# Substitutions in a minibinder against ribosomal protein uL22

The target is large ribosomal subunit protein uL22 from Chloroflexota.

Target sequence: MQVRAIAKDIGISPRKMRLVTNAVKGLRVNEALAILQYLPNAGATPVRKVVASAAANAENNYSLNPDDLYILNIVADDSFRIKRVKPRSHGRAARILRRFCHVTVIVSDDPADAGR

Starting binder: QINLTFKSRESMRIFIRRFKILFRLYRDENGDDDDDDLSMKIKNPNGRPLDDDDEYIIVLKIKDKDGNPETIRFILRLVQ

Here is the predicted structure of the unmutated complex.
């Protein structure tokens, strides 16, 4: 049984976010949550929340055992970009491009889903 | 300390590689010239040849939100 959750419009670039999502891909959910609690990287908190949300959905909606869940897949995609004005000295502003991402996680309790 | 289990040596090695990349980003963003306190060490407690071990220990030295040093241990085990 595969269960999905998405976190939209996270203010971390997809490139930096993918470093976090790739590090937890394939782990048991409880192991991933423990790592994400201690990782100091900025993407760790949003990823921890979306993984926890997927696990809660699996337990609450489909009565799956959280201890049997693993991260089948987790990806970060581009969302949108916002121009930000960065403070500079005295009356000067510089525009920078701020990137946002979506994180999608799929958790599963079926060992056959991990076969490839 | 945090315990991780892996079903194959390949998945454990991929995790270690990815975790190294993630820690390098953290260190680059937070630990420029003067920070000997940020480190990652990988230990082979059994003393067996590389690629034959069933257990690895990752020791992270990081800083918490108050700037105080913190050490975190991850124990990686190959099962079955």
């Amino acid at each position: 049984m595969q269960v999905r959750a998405i976190a939209k419009d996270i203010g971390i670039s997809p490139r930096k976010m993918r470093l976090v999502t790739n590090a937890v891909k394939g782990l048991r959910v409880n192991e991933a949550l423990a790592i994400l609690q201690y990782l100091p990287n900025a993407g760790a908190t949003p990823v921890r929340k979306v993984v926890a949300s997927a696990a809660a959905n699996a337990e609450n909606n489909y009565s799956l055992n959280p201890d049997d869940l693993y991260i089948l897949n987790i990806v970060a995609d581009d969302s949108f970009r916002i121009k930000r004005v960065k403070p500079r000295s005295h009356g000067r502003a510089a525009r920078i491009l701020r990137r946002f991402c979506h994180v999608t996680v799929i958790v599963s309790d079926d060992p056959a889903d991990a076969g490839r | 300390q945090i315990n991780l289990t892996f079903k194959s040596r390949e998945s454990m090695r991929i995790f270690i590689r990815r975790f190294k990349i993630l820690f390098r980003l953290y260190r680059d963003e937070n630990g420029d010239d003067d920070d000997d306190d940020l480190s990652m060490k990988i230990k082979n407690p059994n003393g067996r040849p590389l690629d034959d071990d069933d257990e690895y220990i990752i020791v992270l030295k990081i800083k918490d939100k108050d700037g105080n040093p913190e050490t975190i241990r991850f124990i990686l085990r190959l099962v079955q």

All structures and outcomes here are computed predictions, and no binding has been measured.

## Variant 1: p.Leu4Phe/p.Ser39Gly

With p.Leu4Phe/p.Ser39Gly, the modelled interaction gets much weaker. In the binder's first strand, Leu4 lies against target Glu31 and Ile35, while its second-strand Ser39 has no consistent partner. The variant cannot be placed reliably, leaving the effects of a larger ring and a more flexible strand unresolved. The starting binder remains the parent sequence.

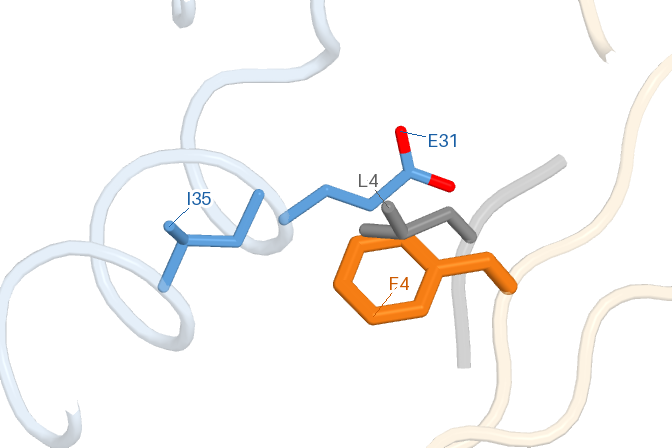
Close-up of p.Leu4Phe, with the old side chain gray, the new one orange, and target Glu31 and Ile35 blue. Each close-up shows one of several predicted models, with close polar atoms joined by dashes; the text follows the consensus of the predictions, so the two can differ.

## Variant 2: p.Phe15Val/p.Arg18Asn

The pair p.Phe15Val/p.Arg18Asn is strongly disfavored by the calculation and is dropped. On the binder helix, Phe15 covers target Leu27 and Ile35, while Arg18 touches target Ala23 and hydrogen-bonds to the Asn22 backbone. Both replacements are shorter and may fail to reach these partners, though no dependable complex emerges to confirm this.

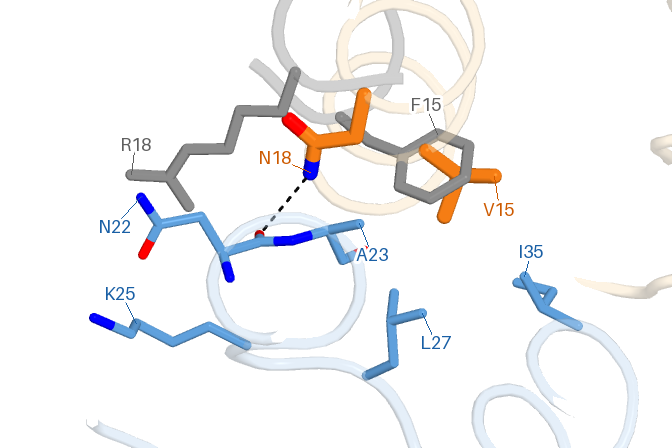
The p.Phe15Val/p.Arg18Asn sites with target Asn22, Ala23, Leu27 and Ile35.

## Variant 3: p.Leu4Phe/p.Phe19Ala

The modelled interface improves greatly with p.Leu4Phe/p.Phe19Ala, which becomes the parent sequence. Binder Phe4 meets target Glu31 and Ala34, where leucine met Glu31 and Ile35. On the binder helix, Phe19 rested against target Leu39, whereas Ala19 only grazes Leu39 and Ile35.

The binder repositions: its Arg18 gains hydrogen bonds to the target backbone at Ala23 and Lys25, and its Phe15 reaches target Glu31. Binder Ile2 leaves target Ala34 and Ile35, and binder Thr5 loses its backbone hydrogen bond to Glu31. Less bulk at position 19 may permit a fit that accommodates Phe4, but neither substitution is tested alone.

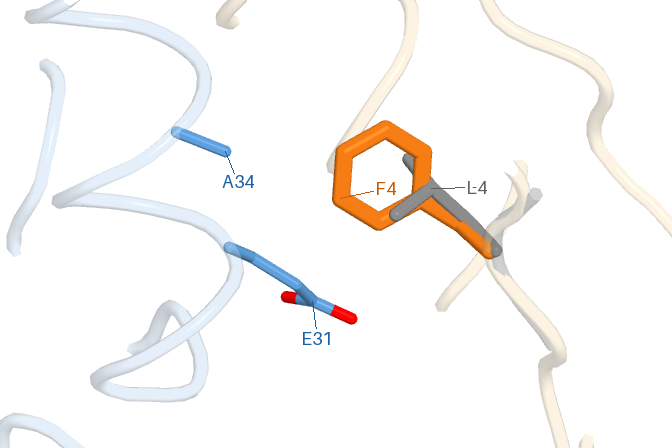
The p.Leu4Phe site beside target Glu31 and Ala34, with the old binder superposed on the new pose.

## Variant 4: p.Leu25Val/p.Ile62Glu

In silico, p.Leu25Val/p.Ile62Glu underperforms severely and is discarded. The parent's helical Leu25 contacts target Leu19, and its third-strand Ile62 contacts target Tyr38. Shortening one side chain and charging the other could disrupt both hydrophobic contacts, but the variant's placement is too uncertain to tell.

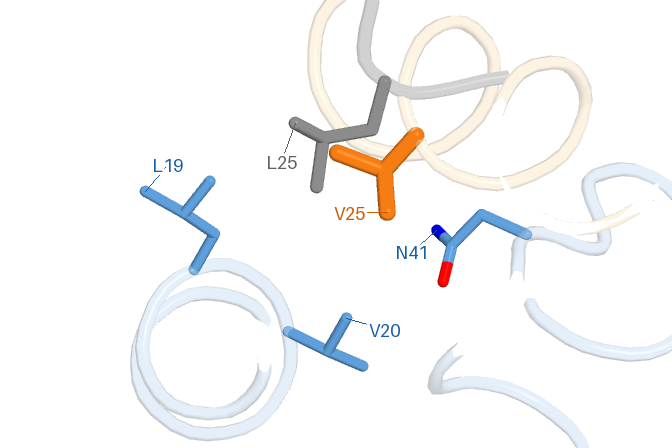
The p.Leu25Val substitution overlaid on the earlier pose, near target Leu19, Val20 and Asn41.

## Variant 5: p.Arg18Glu/p.Glu29Leu

Introducing p.Arg18Glu/p.Glu29Leu makes the modelled interaction far weaker, so the parent sequence stays. Both helix residues hydrogen-bond to the target backbone, binder Arg18 at Asn22, Ala23 and Lys25, and binder Glu29 at Ala42. No reliable arrangement is found, plausibly because glutamate cannot replace arginine as a donor to carbonyls and leucine's side chain forms no hydrogen bonds.

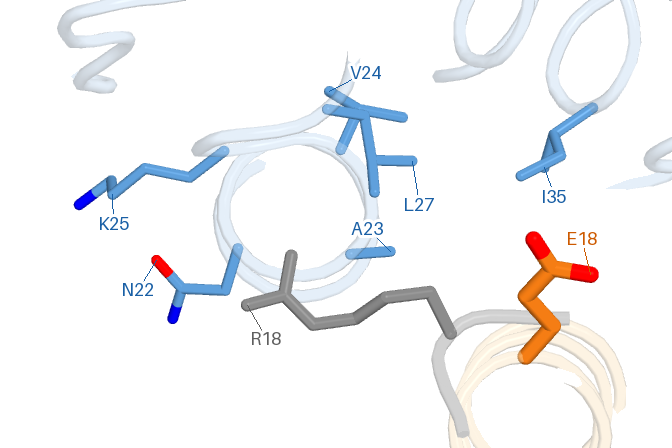
The p.Arg18Glu site with target Asn22, Ala23, Lys25 and Leu27.

## Variant 6: p.Leu22Glu/p.Glu29Asn

Under p.Leu22Glu/p.Glu29Asn, the modelled interface deteriorates sharply, and neither substitution is kept. Binder Leu22 sits among target Ala23, Ile35 and Leu36, a nonpolar patch where burying a carboxylate is probably costly. The shorter binder Asn29 might also miss the target's Ala42 backbone. Both ideas rest on the parent, as the variant has no trustworthy geometry.

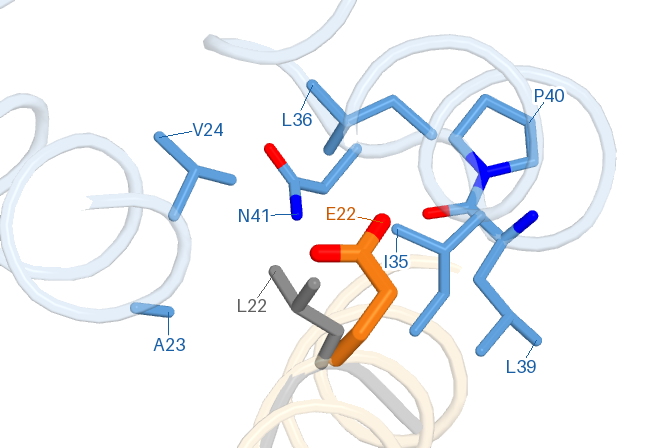
The p.Leu22Glu substitution overlaid on the earlier pose, among target Ala23, Ile35, Leu36 and Leu39.

## Variant 7: p.Ala19Leu/p.Arg24Glu

The calculation disfavors p.Ala19Leu/p.Arg24Glu, leaving the parent sequence in place. Binder Leu19, like alanine, only skims target Ile35 and Leu39, and helix position 24 has no lasting contact in either form. The binder moves, its Phe4 trading target Ala34 for Leu27 and Ile35, and its Ile2 regaining Ala34. Meanwhile its Phe15 loses target Glu31, and its Arg18 loses the Ala23 hydrogen bond. Added bulk at position 19 may partly undo the earlier repositioning.

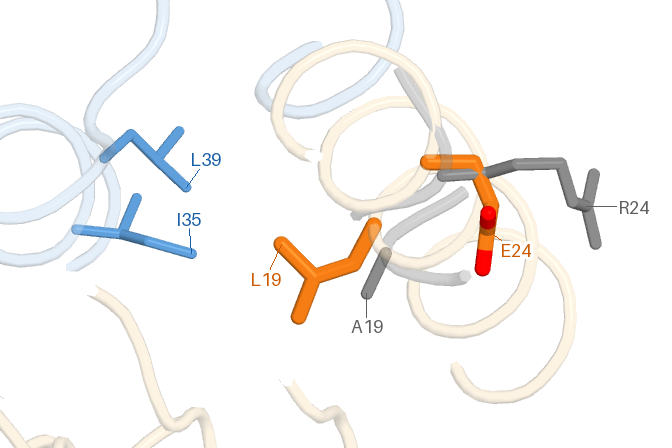
The p.Ala19Leu/p.Arg24Glu sites with target Ile35 and Leu39, the old binder superposed on the new pose.

## Variant 8: p.Phe23Tyr/p.Tyr26Ala/p.Leu60Arg

The combination p.Phe23Tyr/p.Tyr26Ala/p.Leu60Arg underperforms by a wide margin in silico and is set aside. The binder's helical Phe23 and Tyr26 and third-strand Leu60 converge on target Leu39, with Tyr26 also touching Pro40. Removing a ring while adding a hydroxyl and a charge probably spoils this hydrophobic enclosure, although the new contacts cannot be assigned.

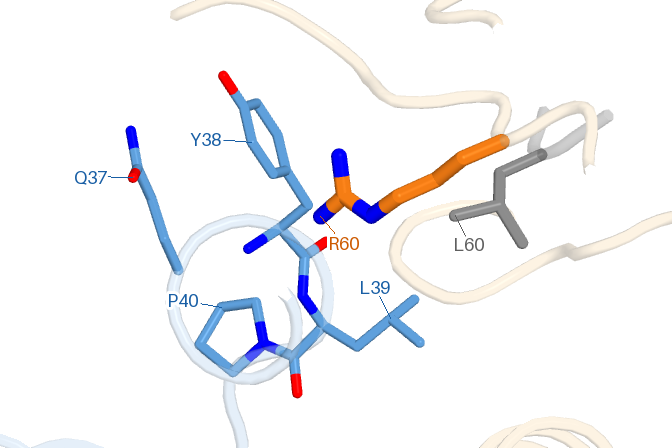
The p.Leu60Arg substitution overlaid on the earlier pose, near target Tyr38, Leu39 and Pro40.

## Variant 9: p.Leu22Met/p.Ile72Val

With p.Leu22Met/p.Ile72Val, the modelled interaction gets stronger, and both substitutions enter the parent sequence. Binder Met22 retains target Ala23 and Ile35 and exchanges Leu36 for Val20 and Leu39. In the binder's fourth strand, Val72 keeps the contact with target Tyr38, while Phe74 loses target Ile35. Flexible, unbranched methionine may fit the nonpolar patch better, though valine could also contribute.

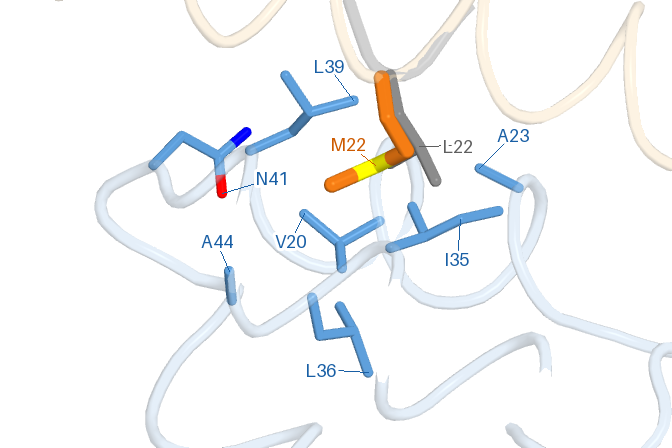
The p.Leu22Met site among target Val20, Ala23, Ile35, Leu36 and Leu39.

## Variant 10: p.Phe23Met/p.Phe74Met

The modelled interface deteriorates markedly with p.Phe23Met/p.Phe74Met, which is not retained. Binder Met23 still touches target Leu39, and binder Met74 keeps target Tyr38 but loses Ala34. This small change in contacts hardly explains so large an effect. The rigid rings may also brace the binder's helix against its sheet.

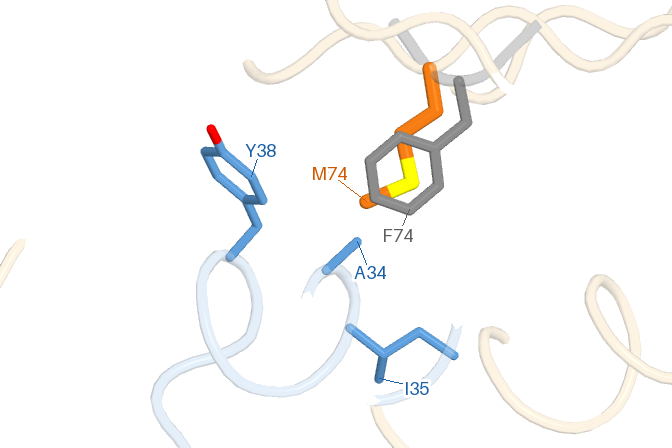
The p.Phe74Met site with target Ala34, Ile35 and Tyr38.

## Variant 11: p.Ile62Trp/p.Val72Ile

The calculation heavily disfavors p.Ile62Trp/p.Val72Ile, and the parent sequence stands. Both binder strand positions adjoin target Tyr38 in the parent. Enlarging them together may crowd that ring, with tryptophan the likelier cause because earlier parents accommodate Ile72. The variant's own complex is too uncertain to interpret.

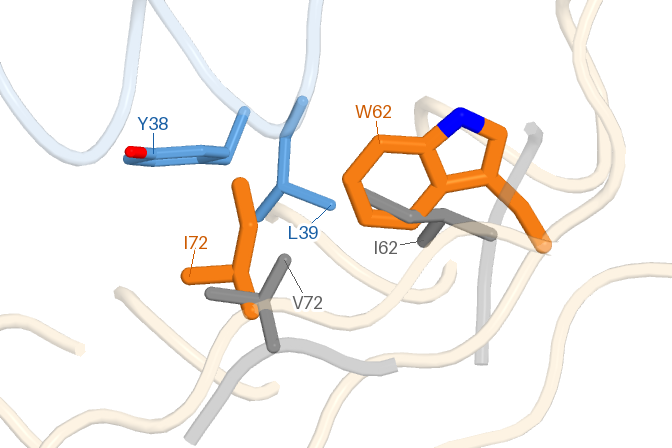
The p.Ile62Trp/p.Val72Ile substitutions overlaid on the earlier pose, beside target Tyr38 and Leu39.

## Variant 12: p.Phe6Tyr/p.Phe15Lys/p.Glu29Ile

A much weaker modelled interaction follows p.Phe6Tyr/p.Phe15Lys/p.Glu29Ile, so the set is dropped. In the parent, binder Phe6 and Phe15 touch target Glu31, Phe15 also covers Ile35, and binder Glu29 engages target Asn41 and Ala42. Lysine brings charge toward a nonpolar contact, and isoleucine cannot preserve glutamate's hydrogen bond. Either could matter, but no credible placement is available to distinguish them.

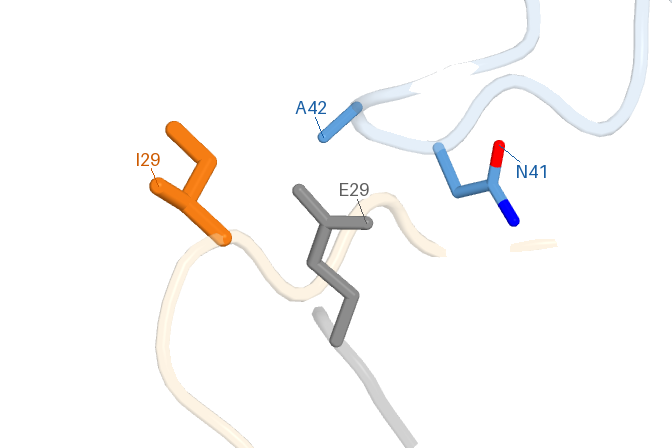
The p.Glu29Ile substitution overlaid on the earlier pose, near target Asn41 and Ala42.

## Variant 13: p.Phe4Leu/p.Met22Leu/p.Leu25Tyr

Against the parent sequence, p.Phe4Leu/p.Met22Leu/p.Leu25Tyr underperforms in silico and is not adopted. Binder Leu4 keeps target Glu31 but loses Ala34. Binder Leu22 trades target Val20 and Leu39 for Leu36 and a backbone hydrogen bond to Asn41, while binder Tyr25 stays on target Leu19. Gains elsewhere, including binder Phe15 against target Leu27, do not compensate, perhaps because two previously retained substitutions are reversed.

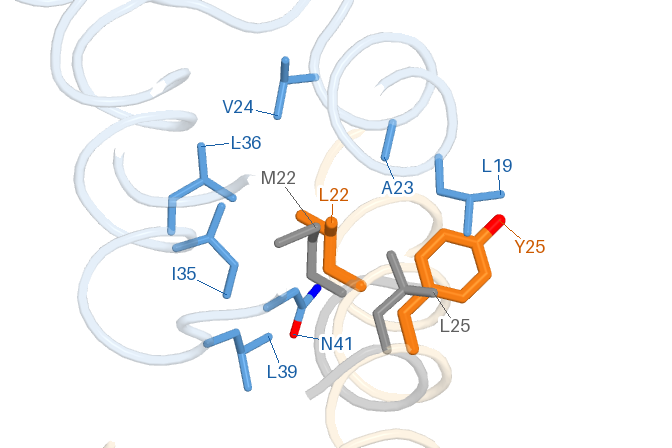
The p.Met22Leu/p.Leu25Tyr sites with target Leu19, Ala23, Ile35, Leu36 and Asn41.

## Variant 14: p.Ile62Arg/p.Arg73Lys

The modelled interaction is essentially unchanged by p.Ile62Arg/p.Arg73Lys, and the parent sequence is kept. Binder Arg62 preserves the contact with target Tyr38 and adds a hydrogen bond to its backbone, while fourth-strand position 73 remains unengaged. Binder Phe4 and Leu60 gain target Asn30 and Tyr38, respectively. Arginine's aliphatic stem apparently stands in for isoleucine, but the extra contacts bring no net benefit.

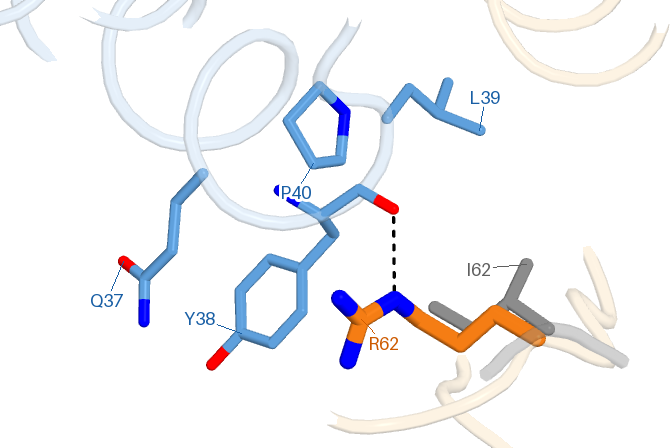
The p.Ile62Arg site beside target Gln37, Tyr38, Leu39 and Pro40.

## Variant 15: p.Tyr26Phe/p.Glu29Ile

With p.Tyr26Phe/p.Glu29Ile, the modelled interface deteriorates greatly, and the variant is discarded. Binder Phe26 holds target Pro40 but loses Leu39. Binder Ile29 gives up glutamate's contacts with target Asn41 and Ala42, including the backbone hydrogen bond. A looser hold on this target loop is the likely cost, consistent with the other variants that replace Glu29.

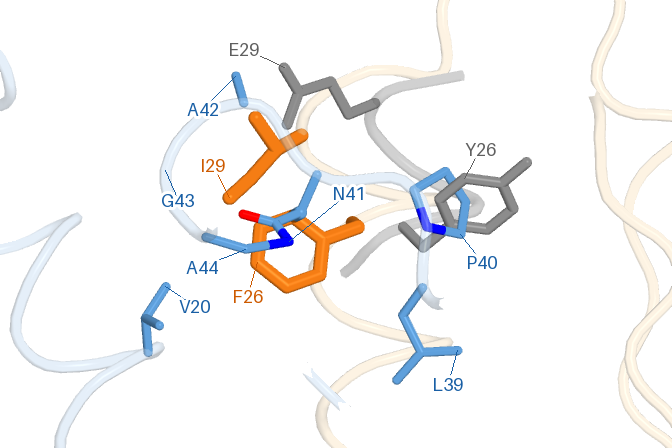
The p.Tyr26Phe/p.Glu29Ile sites along target Leu39, Pro40, Asn41 and Ala42.

## Variant 16: p.Gln1Ser/p.Thr5Glu/p.Phe6Tyr

The set p.Gln1Ser/p.Thr5Glu/p.Phe6Tyr is favored by the calculation and becomes the parent sequence. In the binder's first strand, Glu5 makes a backbone hydrogen bond to target Arg28, which threonine only brushed. Binder Tyr6 keeps the contact with target Glu31, adds a hydrogen bond to it and reaches Arg28. Terminal position 1 stays uninvolved.

Elsewhere, binder Phe4 gains target Asn30, binder Phe74 trades target Tyr38 for Ile35, and binder Met22 loses target Val20. The new hydrogen bonds plausibly suit this polar edge, suggesting that Tyr6 is not the main problem in variant 12.

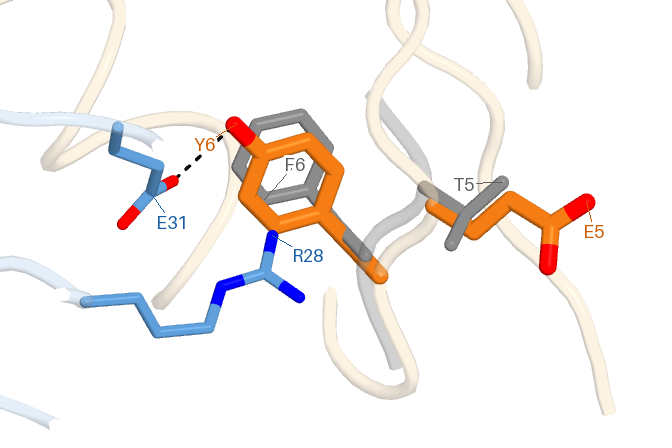
The p.Thr5Glu/p.Phe6Tyr sites with target Arg28 and Glu31.

## Variant 17: p.Ile2Thr/p.Tyr26Asp

The modelled interaction gets far weaker with p.Ile2Thr/p.Tyr26Asp, so neither is carried forward. Binder Ile2 leans on target Tyr38, whereas threonine merely grazes Ala34. Binder Asp26 loses tyrosine's contacts with target Leu39 and Pro40, and binder Glu29 loses target Asn41 and the Ala42 hydrogen bond. Despite some new contacts elsewhere, small polar side chains seem poorly matched to this hydrophobic stretch.

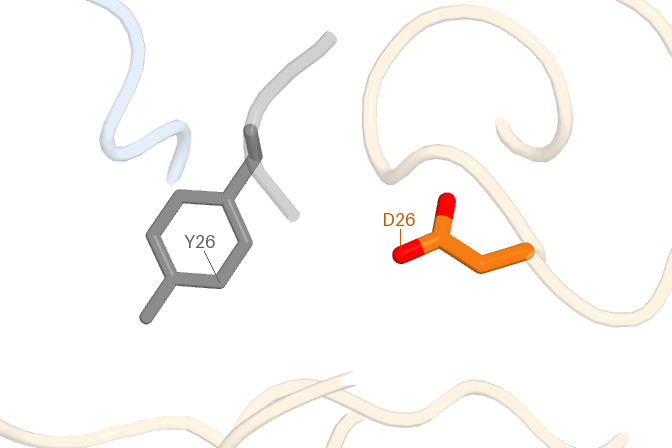
The p.Tyr26Asp site, with the old binder superposed on the new pose and no target residue near enough to draw.

## Variant 18: p.Arg24Asp/p.Ile42Val

In silico, p.Arg24Asp/p.Ile42Val performs about level with the parent sequence, which is retained. Neither binder position, 24 in the helix or 42 in the second strand, contacts the target consistently before or after, which probably explains the tolerance.

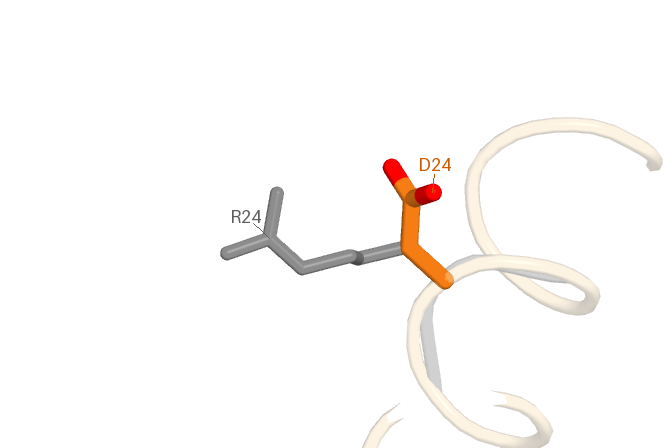
The p.Arg24Asp site, with no target residue near enough to draw.

## The resulting binder

Variant 16 is the best overall, far outperforming the starting binder in silico with a confidently predicted interface. It carries p.Gln1Ser/p.Leu4Phe/p.Thr5Glu/p.Phe6Tyr/p.Phe19Ala/p.Leu22Met/p.Ile72Val.

Final sequence: SINFEYKSRESMRIFIRRAKIMFRLYRDENGDDDDDDLSMKIKNPNGRPLDDDDEYIIVLKIKDKDGNPETVRFILRLVQ

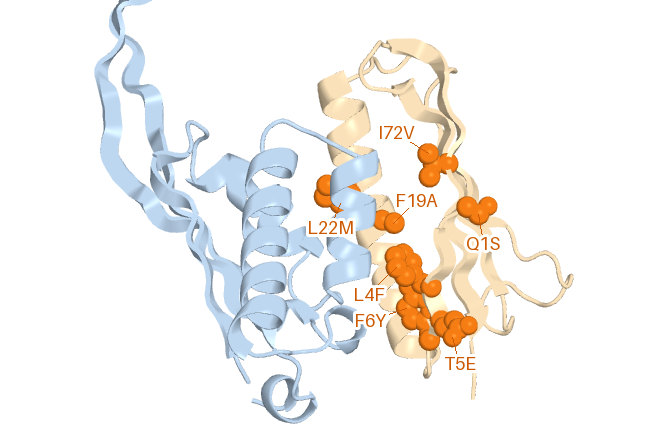
The final complex, with the target pale blue, the binder pale orange and side chains that differ from the start as orange spheres.

## What the predictions favor against uL22

Because substitutions come in groups, individual preferences are inferences. The predictions favor hydrophobic coverage of target Ala23, Ala34, Ile35, Leu39 and Pro40, using aromatic rings at binder positions 4, 15, 23, 26 and 74, methionine at 22, and a small residue at 19. Binder Leu25 covers target Leu19, and binder Leu60 adjoins Leu39. Target Tyr38 suits aliphatic side chains at binder positions 2, 62 and 72, with arginine tolerated at 62.

Around this center, the calculation favors hydrogen bonds: binder Arg18 to the target backbone at Ala23 and Lys25, binder Glu29 and Asn30 to the target backbone at Ala42 and Pro40, and binder Glu5 and Tyr6 to target Arg28 and Glu31. The combinations to avoid, by these predictions, replace Arg18 or Glu29, remove the interface rings, add bulk at binder position 19, put tryptophan or glutamate at 62, or introduce charge at 15, 22, 26 or 60.